# Designing a minibinder for an addiction module antidote protein

The target is an addiction module antidote protein from an unclassified Bifidobacterium.

Target sequence: METAMKKPAPTNETFSEFNVSDYLNTKEDAENYLKEVIAEADGIEDEDEATSMIVAALGEVAKAQKKMTSIADRANVGRSSLYKSLKKGANPSFRTVYSALRELFGGASPLLPRQVA

Starting binder sequence: MSIEELLDKLGKFGKDYKGFKKAYEYILKIRDRKEKKKIIREMRRTLRLLKSRAKKKIKKKNGNDKDKEEINILQKIEKELDKLE

A model of the two together, with the target as the first chain:
């Protein structure tokens, strides 16, 4: 006789997302946010979890800065394809990631020491 | 002061704080630990971002007692989030 396990409550339909993009009002805030997420990811051993955090953060920054179209153009992909590639769990090409960094920050600023504004 | 009261006070500093209260209410209902940790992590990152904004205002000597109060409230909320698993 198998013990009945209580099923997890379904939360998808009532889930109200915390929308971080509402807090990314300036390029400086967006850069600082991304640098913080990357620093957190550096401490995560699971490659899928770490990558997912950074990809999702990049998508939120791109959305908040209204750069999705220009990033898609630079990366030579459709806008719909870019949206999908910058979601949690996605695995975008390095070209897509680098195009986003160049459009958002003019280069690989997350890899450089922080500059005081 | 309860976390609900702190979140209400945070709301006085602008519309962009209102999402914290909604996220907190959702966290209280979640049974999935991974989903809960994800949302708490995102809230904590955003609180630190908002603290950095307020500290920058003070450093530039454009800050006031309201900016110091904001930092204190943000620090207290962050501390309360640490108590939630």
């Amino acid at each position: 006789m198998e013990t009945a396990m209580k099923k997890p409550a379904p939360t998808n339909e009532t889930f109200s997302e915390f929308n971080v993009s509402d807090y990314l009002n300036t390029k400086e805030d967006a850069e600082n946010y991304l640098k913080e997420v990357i620093a957190e990811a550096d401490g995560i051993e699971d490659e899928d979890e770490a990558t997912s955090m950074i990809v999702a953060a990049l998508g939120e920054v791109a959305k908040a800065q209204k750069k999705m179209t220009s990033i898609a153009d630079r990366a030579n992909v459709g806008r719909s394809s870019l949206y999908k590639s910058l979601k949690k769990g996605a695995n975008p090409s390095f070209r897509t990631v680098y195009s986003a960094l160049r459009e958002l920050f003019g280069g690989a600023s997350p890899l450089l020491p922080r500059q005081v504004a | 002061m309860s976390i609900e009261e702190l979140l209400d006070k945070l709301g006085k500093f602008g519309k962009d704080y209102k999402g914290f209260k909604k996220a907190y209410e959702y966290i209280l209902k979640i049974r999935d630990r991974k989903e809960k940790k994800k949302i708490i992590r995102e809230m904590r990152r955003t609180l630190r971002l908002l603290k950095s904004r307020a500290k920058k205002k003070i450093k530039k000597k454009n800050g006031n007692d309201k900016d110091k109060e904001e930092i204190n409230i943000l620090q207290k909320i962050e501390k309360e989030l640490d108590k939630l698993e």

All structures and outcomes here are model predictions, and none comes from an experiment.

## Variant 1

What does p.Leu49Glu do in the binder's helix 3?

Computed binding goes down sharply. Leu49 rests against target Asp29, and with glutamate there, no reliable complex is predicted. Repulsion between two carboxylates is a likely cause.

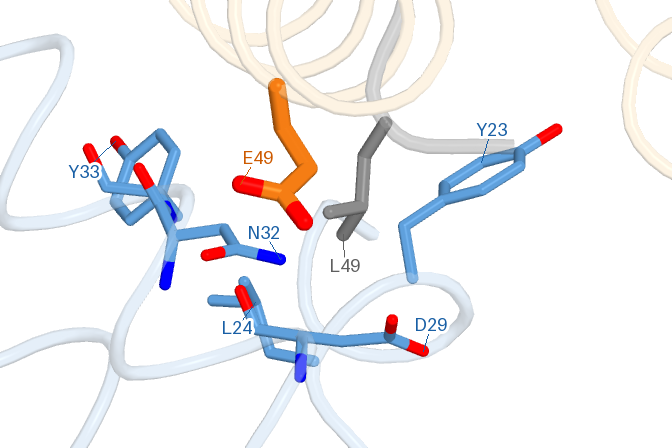
The p.Leu49Glu site near target Asp29 and Tyr33, with the old side chain gray, the new one orange and target residues blue. Only one of the repeated predictions is pictured each time, with dashes for its possible hydrogen bonds; the discussion ignores those that don't recur across predictions.

## Variant 2

Does p.Asp16Asn, in helix 2, make a difference?

Computed binding holds steady. Asparagine keeps the backbone hydrogen bond to target Tyr23 and also leans on that residue, so the negative charge seems dispensable. The starting design stays.

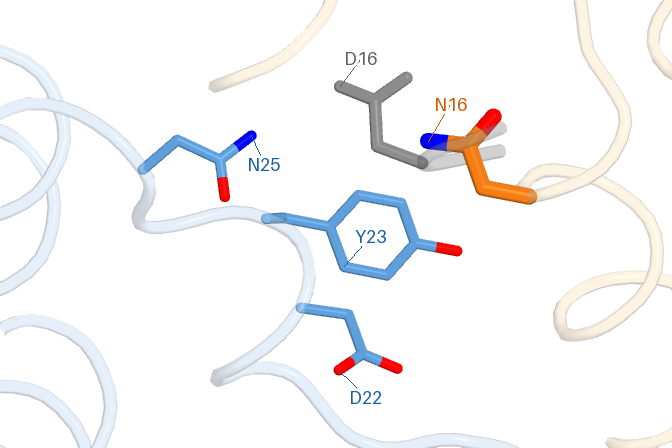
The p.Asp16Asn replacement beside target Asp22, Tyr23 and Asn25.

## Variant 3

How does p.Tyr26Lys fare, farther along helix 2?

It leaves computed binding about level and is not kept. Tyrosine lies against target Phe15, whereas lysine meets target Glu17, and binder Leu49 picks up target Tyr23. These gains may offset the lost aromatic contact.

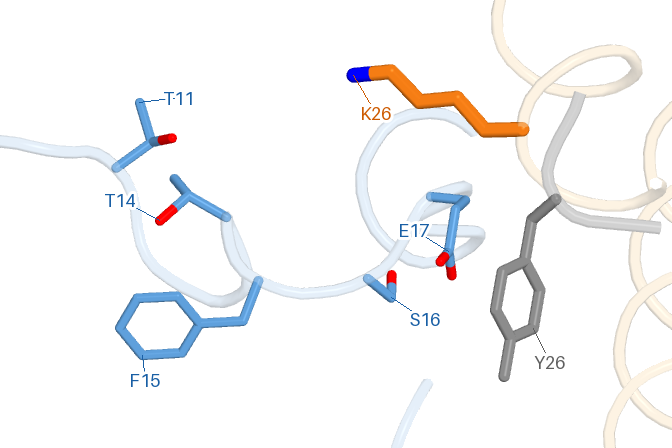
The p.Tyr26Lys site with target Phe15, Ser16 and Glu17.

## Variant 4

What follows from pairing p.Lys38Asp with p.Ser52Lys in helix 3?

Computed binding goes up, making this the best design so far. Binder Lys38 sits near target Lys88, and aspartate turns that clash of positive charges into a salt bridge. Lys52 only grazes target Asn32, where serine has no lasting contact. The charge reversal is the likelier explanation, though neither replacement is tested alone.

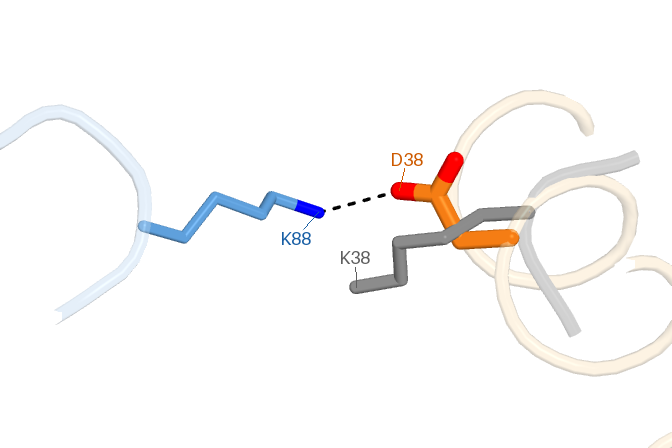
The p.Lys38Asp replacement beside target Lys88.

## Variant 5

What if p.Tyr26Leu in helix 2 joins p.Arg41Phe and p.Arg48Phe in helix 3?

Computed binding goes down steeply, and the binder cannot be placed with confidence. Arg41 and Arg48 form salt bridges with target Glu49 and Glu36, which phenylalanine cannot do, and leucine removes the ring that meets target Phe15. The lost charges may matter most, but the three effects cannot be separated.

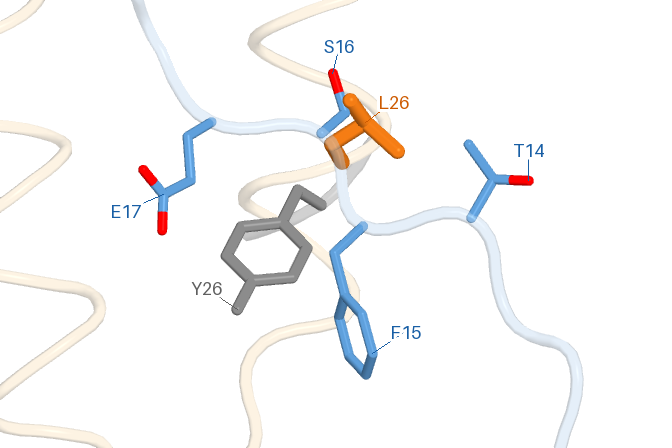
The p.Tyr26Leu site near target Phe15, with the variant overlaid on the earlier design's pose.

## Variant 6

How does the binder respond to p.Asp16His, p.Asp38Tyr and p.Leu49His?

Its computed binding goes far down, with no dependable arrangement predicted. The replacements affect Asp16, which contacts target Tyr23, and Asp38, which pairs with target Lys88. They also put a polar ring where Leu49 skims target Leu24, Asp29, Asn32 and Tyr33. Crowding there is one possible cause.

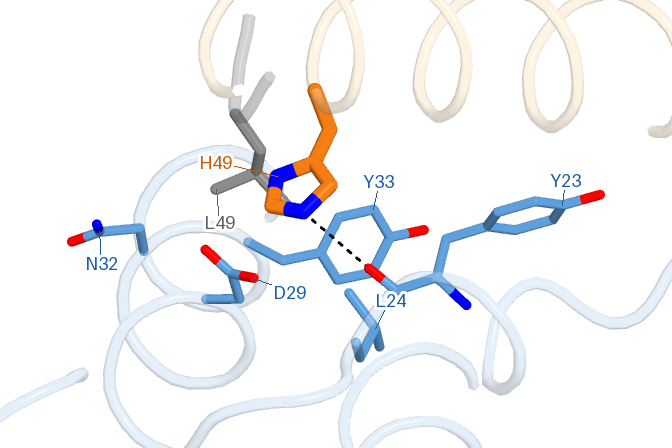
The p.Leu49His site among target Leu24, Asp29, Asn32 and Tyr33.

## Variant 7

What comes of p.Tyr26Gln in helix 2 with p.Ile39Val in helix 3?

Computed binding hardly moves, and neither is retained. Glutamine only brushes target Phe15, against which tyrosine packs, while neither side chain at binder position 39 holds a contact. As in variant 3, the ring at position 26 appears optional.

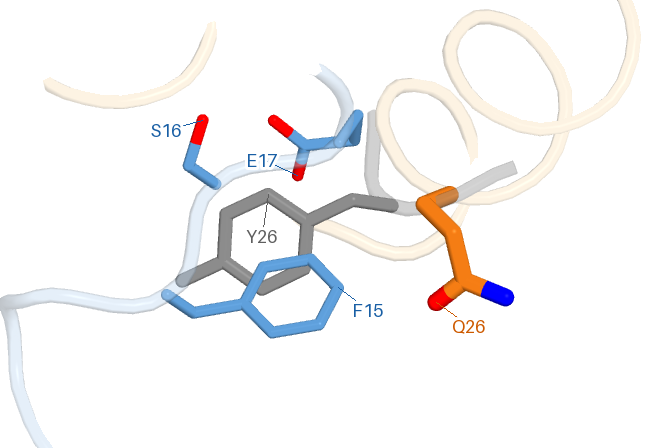
The p.Tyr26Gln replacement near target Phe15, Ser16 and Glu17.

## Variant 8

Where do p.Asp16Glu and p.Phe20Val, both in helix 2, take the design?

Computed binding goes down. Phe20 nestles against target Phe18 and Tyr23, but valine reaches neither. Glu16 keeps just a faint contact with Tyr23 in place of packing and a backbone hydrogen bond. Both losses plausibly loosen the hold on this aromatic patch.

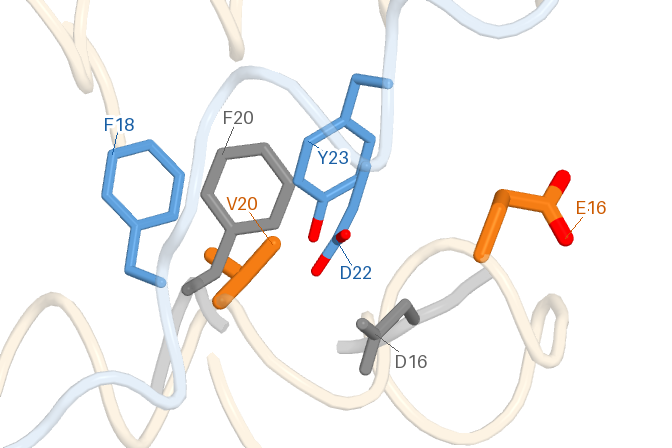
The p.Phe20Val and p.Asp16Glu sites with target Phe18, Asp22 and Tyr23.

## Variant 9

And what about p.Phe20Leu alone?

Computed binding is essentially unchanged, and phenylalanine stays. Leucine gives up target Phe18 and only grazes Tyr23, and binder Asp16 stops packing against that tyrosine. The thinner contacts do not explain the level result, but a ring at position 20 seems unnecessary.

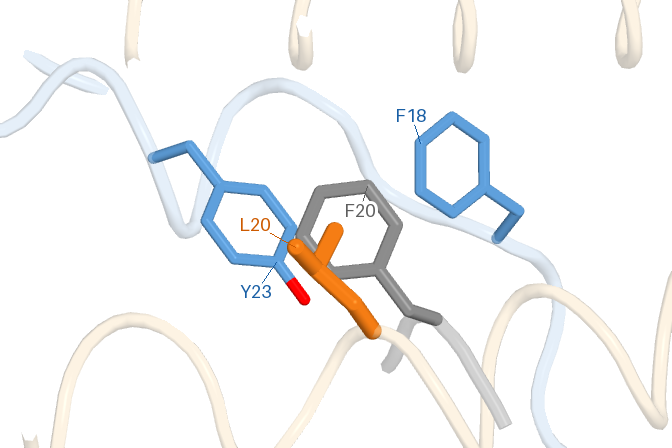
The p.Phe20Leu replacement beside target Phe18 and Tyr23.

## Variant 10

What is the combined effect of p.Lys22Arg, p.Tyr26Gln, p.Asp38Asn and p.Arg53Val?

Together they send computed binding down. In helix 2, Arg22 gains a salt bridge to target Glu17, while Gln26 loses target Phe15. In helix 3, the bridges to target Lys88 and Asp29 disappear, along with Arg53's hydrogen bond to the target's Tyr23 backbone. The binder shifts, and the new ion pair apparently cannot cover these losses.

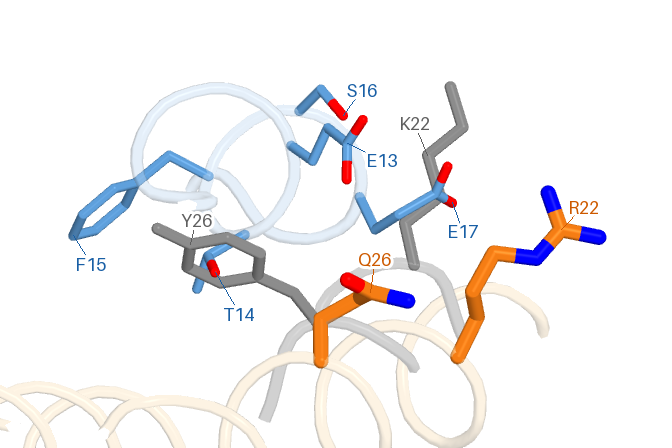
The p.Tyr26Gln and p.Lys22Arg sites near target Phe15 and Glu17.

## Variant 11

How do p.Phe20Tyr, p.Arg53Leu and p.Lys59Arg work out?

Computed binding stays about the same, so none is adopted. Tyr20 keeps target Phe18 but loses Tyr23, Leu53 trades arginine's polar bonds for packing on that tyrosine, and position 59 remains out of contact. The binder shifts, and its Lys56 pairs with target Asp29, perhaps standing in for Arg53.

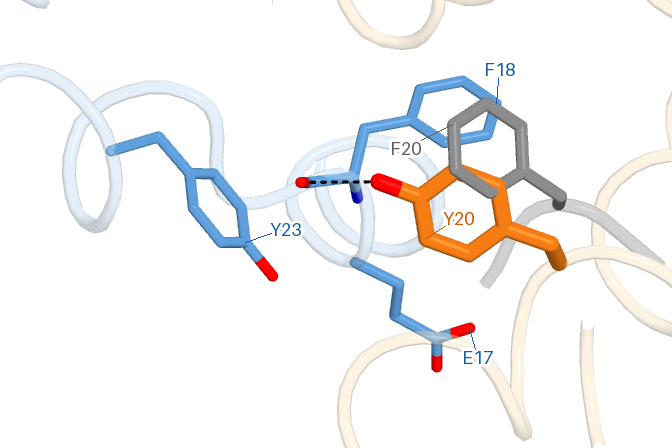
The p.Phe20Tyr site near target Phe18 and Tyr23, with the old binder overlaid on the new pose.

## Variant 12

What happens with p.Arg53Phe and p.Lys56Phe in helix 3?

Computed binding goes down heavily, and no convincing complex emerges. Arg53 and Lys56 pair with target Asp29 and Glu28. Bulky, uncharged rings probably suit that acidic patch poorly, and this time Lys56 is not there to compensate.

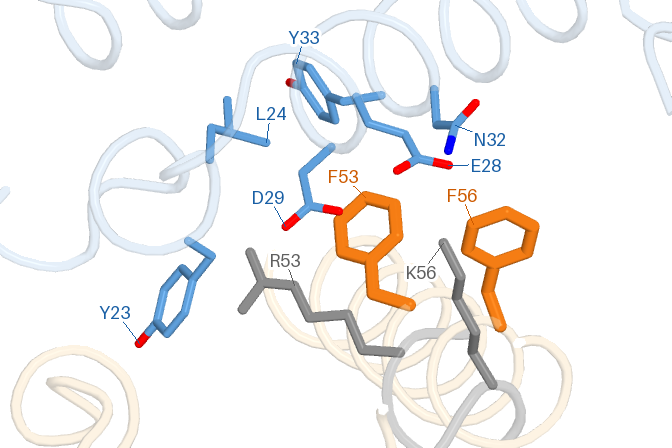
The p.Arg53Phe and p.Lys56Phe sites with target Tyr23, Glu28 and Asp29.

## Variant 13

What does p.Leu49Val do in helix 3?

Computed binding goes up sharply, giving a new best design so far. Where leucine makes only glancing contacts, valine settles against target Asp29, Asn32 and Tyr33. Binder Arg48 and Lys56 also gain packing on target Glu36 and Glu28, although Tyr26 leaves target Phe15. The shorter nonpolar side chain may let the helices sit more snugly together.

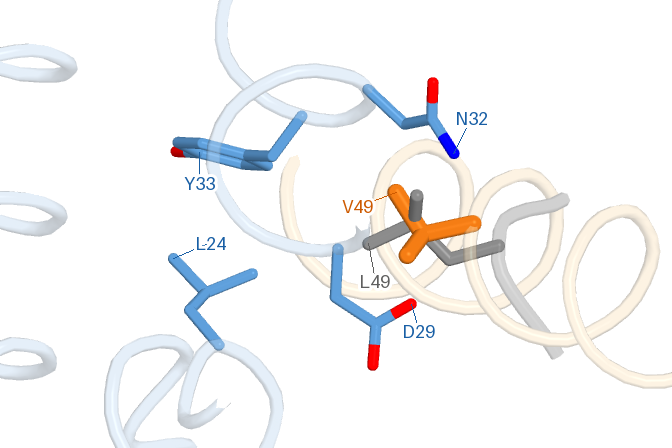
The p.Leu49Val site among target Leu24, Asp29, Asn32 and Tyr33.

## Variant 14

How does helix 3 take p.Glu42Leu, p.Met43Ser, p.Arg48Gln and p.Lys56Arg?

Computed binding goes down a long way. Leu42 packs broadly but cannot keep glutamate's hydrogen bond to target Tyr33, Ser43 loses methionine's contact with target Phe18, and Gln48 lacks the bridge to target Glu36. The binder shifts, and these losses seem to outweigh Arg56's added bridge to target Asp29.

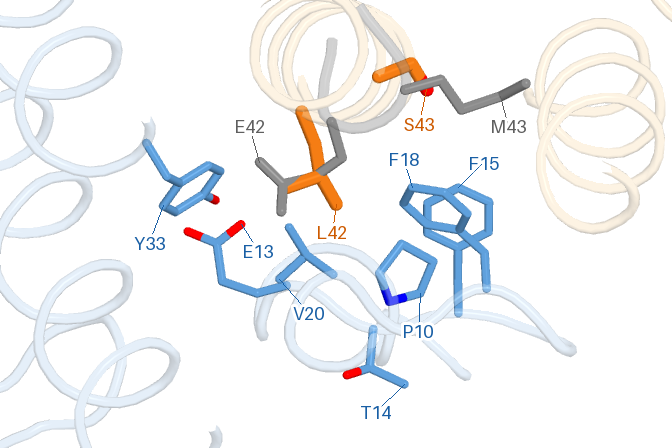
The p.Glu42Leu and p.Met43Ser sites near target Phe15, Phe18, Val20 and Tyr33.

## Variant 15

What results from p.Phe20His, p.Arg48Ala and p.Leu50Gln?

This set takes computed binding down. His20 keeps target Tyr23 but loses Phe18, and Ala48 gives up both packing and a salt bridge at target Glu36. Position 50 brushes target Tyr23 either way. Hydrogen bonds from binder Asp16 and Glu42 also vanish, so the cost may be spread across both helices.

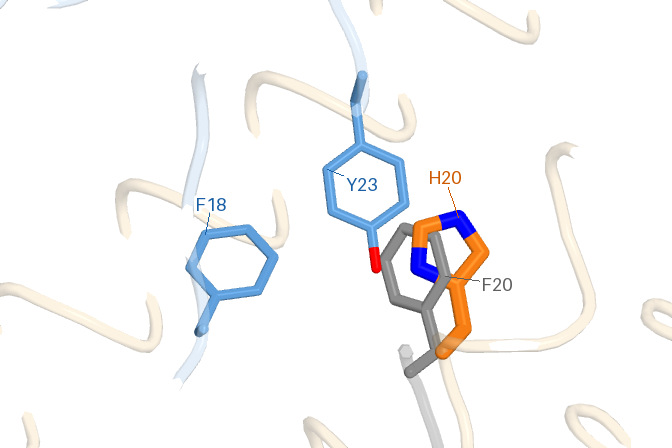
The p.Phe20His replacement beside target Phe18 and Tyr23.

## Variant 16

Do p.Lys37Arg, p.Arg45Leu and p.Arg48Lys in helix 3 change the picture?

Computed binding goes up, and all three enter the best design so far. Leu45 lies against target Glu36, Val37 and Glu40, while binder Arg44 takes over the Glu40 salt bridge from Arg45. Lys48 touches target Glu36 without bridging, and Arg37 just reaches target Glu49. Nonpolar packing with the charge pairing moved next door may explain the gain, though no replacement is isolated.

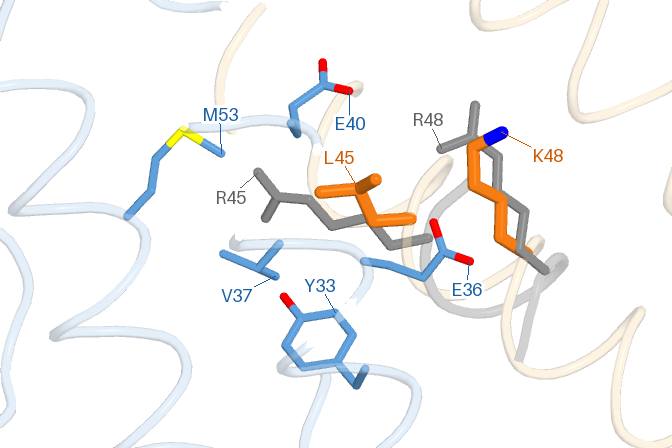
The p.Arg45Leu and p.Arg48Lys sites with target Glu36, Val37 and Glu40.

## Variant 17

What about p.Asp38Ser, p.Ile39Leu, p.Lys48Arg and p.Leu50Val in the same helix?

With these, computed binding goes up, and all four carry forward. Ser38 trades the salt bridge to target Lys88 for a hydrogen bond, shedding a negative charge that has come close to target Glu49. Arg48 restores the bridge to target Glu36. Leu39 makes only light contacts, and Val50 eases away from target Tyr23. Better charge matching is a plausible reason.

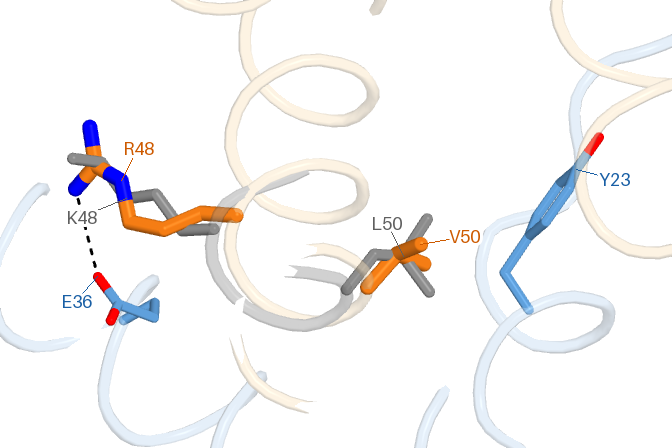
The p.Lys48Arg and p.Leu50Val sites with target Tyr23 and Glu36.

## Variant 18

How does a variant with p.Glu42Lys, p.Arg44Glu, p.Lys52Arg and p.Glu85Asp compare?

Its computed binding goes down. Helix 3 positions 42, 44 and 52 lose their salt bridges to target Lys88, Glu40 and Glu36, respectively. At the binder's tail, Asp85 avoids a like-charge encounter with target Glu40, and binder Arg48 gains a bridge to that residue, but these appear insufficient.

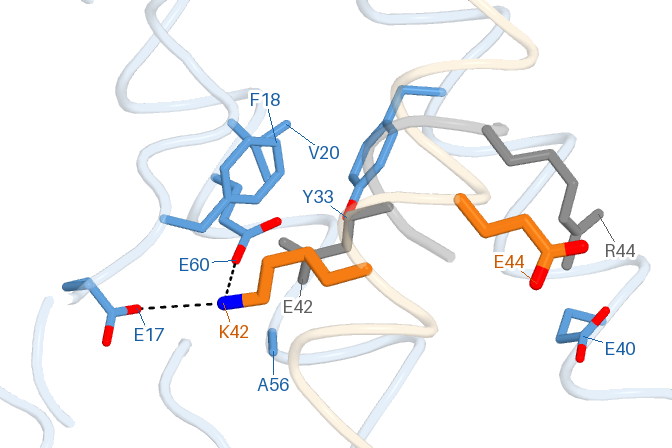
The p.Glu42Lys and p.Arg44Glu sites near target Phe18, Val20 and Glu40.

## Variant 19

What do p.Lys22Val, p.Arg31Leu, p.Glu42Lys and p.Arg53Glu do together?

They drive computed binding far down. Glu53 puts a negative charge beside target Asp29, in place of arginine's salt bridge, packing and hydrogen bond. Lys42 again forfeits the bridge to target Lys88. Val22 and the loop residue Leu31 make no lasting contact, so the charge reversals are the likeliest causes.

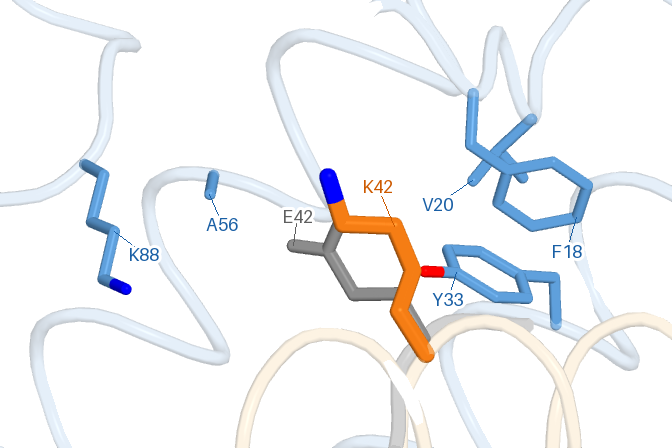
The p.Glu42Lys site near target Phe18, Val20, Tyr33 and Lys88.

## What the predictions favor

Variant 17 is the best design overall, with computed binding far above the start. It carries p.Lys37Arg, p.Lys38Ser, p.Ile39Leu, p.Arg45Leu, p.Leu49Val, p.Leu50Val and p.Ser52Lys, and its interface is predicted with confidence.

Final binder sequence: MSIEELLDKLGKFGKDYKGFKKAYEYILKIRDRKEKRSLIREMRLTLRVVKKRAKKKIKKKNGNDKDKEEINILQKIEKELDKLE

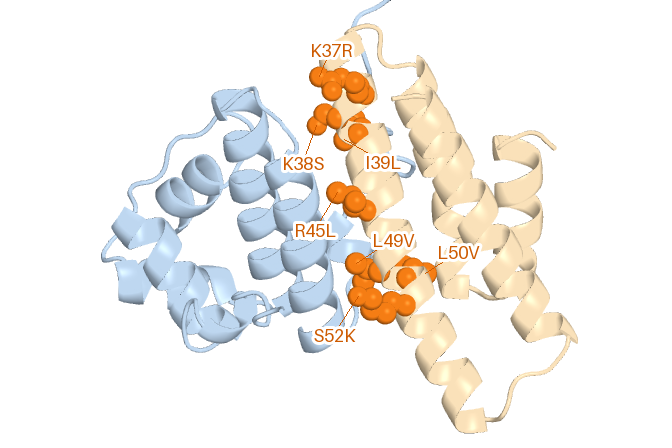
The whole final complex, with the target pale blue, the binder pale orange and side chains that differ from the start as orange spheres.

The predictions favor a binder whose helix 3 offers a compact nonpolar center. Val49, against target Asp29, Asn32 and Tyr33, has the clearest support because it is tested alone. Leu45, against target Val37 and Glu40, fits the same pattern.

Around that center, they favor positive side chains facing the target's acids: Arg37 and Arg41 for Glu49, Arg44 for Glu40, Arg48 and Lys52 for Glu36, Arg53 for Asp29, and Lys56 for Glu28. Target Lys88 instead suits polar or acidic partners, here Ser38 and Glu42.

The target's aromatic patch takes mostly nonpolar cover, with binder Ala23, Ile27 and Met43 on Phe18, and binder Phe20 and Thr46 on Tyr23. Binder position 20 tolerates leucine, and position 26 accepts lysine or glutamine.

The predictions argue most directly against glutamate at binder position 49. With less certainty, since the replacements come in groups, they also disfavor histidine at 49, valine at 20, charge reversals at 42, 44 and 53, and phenylalanine in place of the salt-bridging arginines and lysine.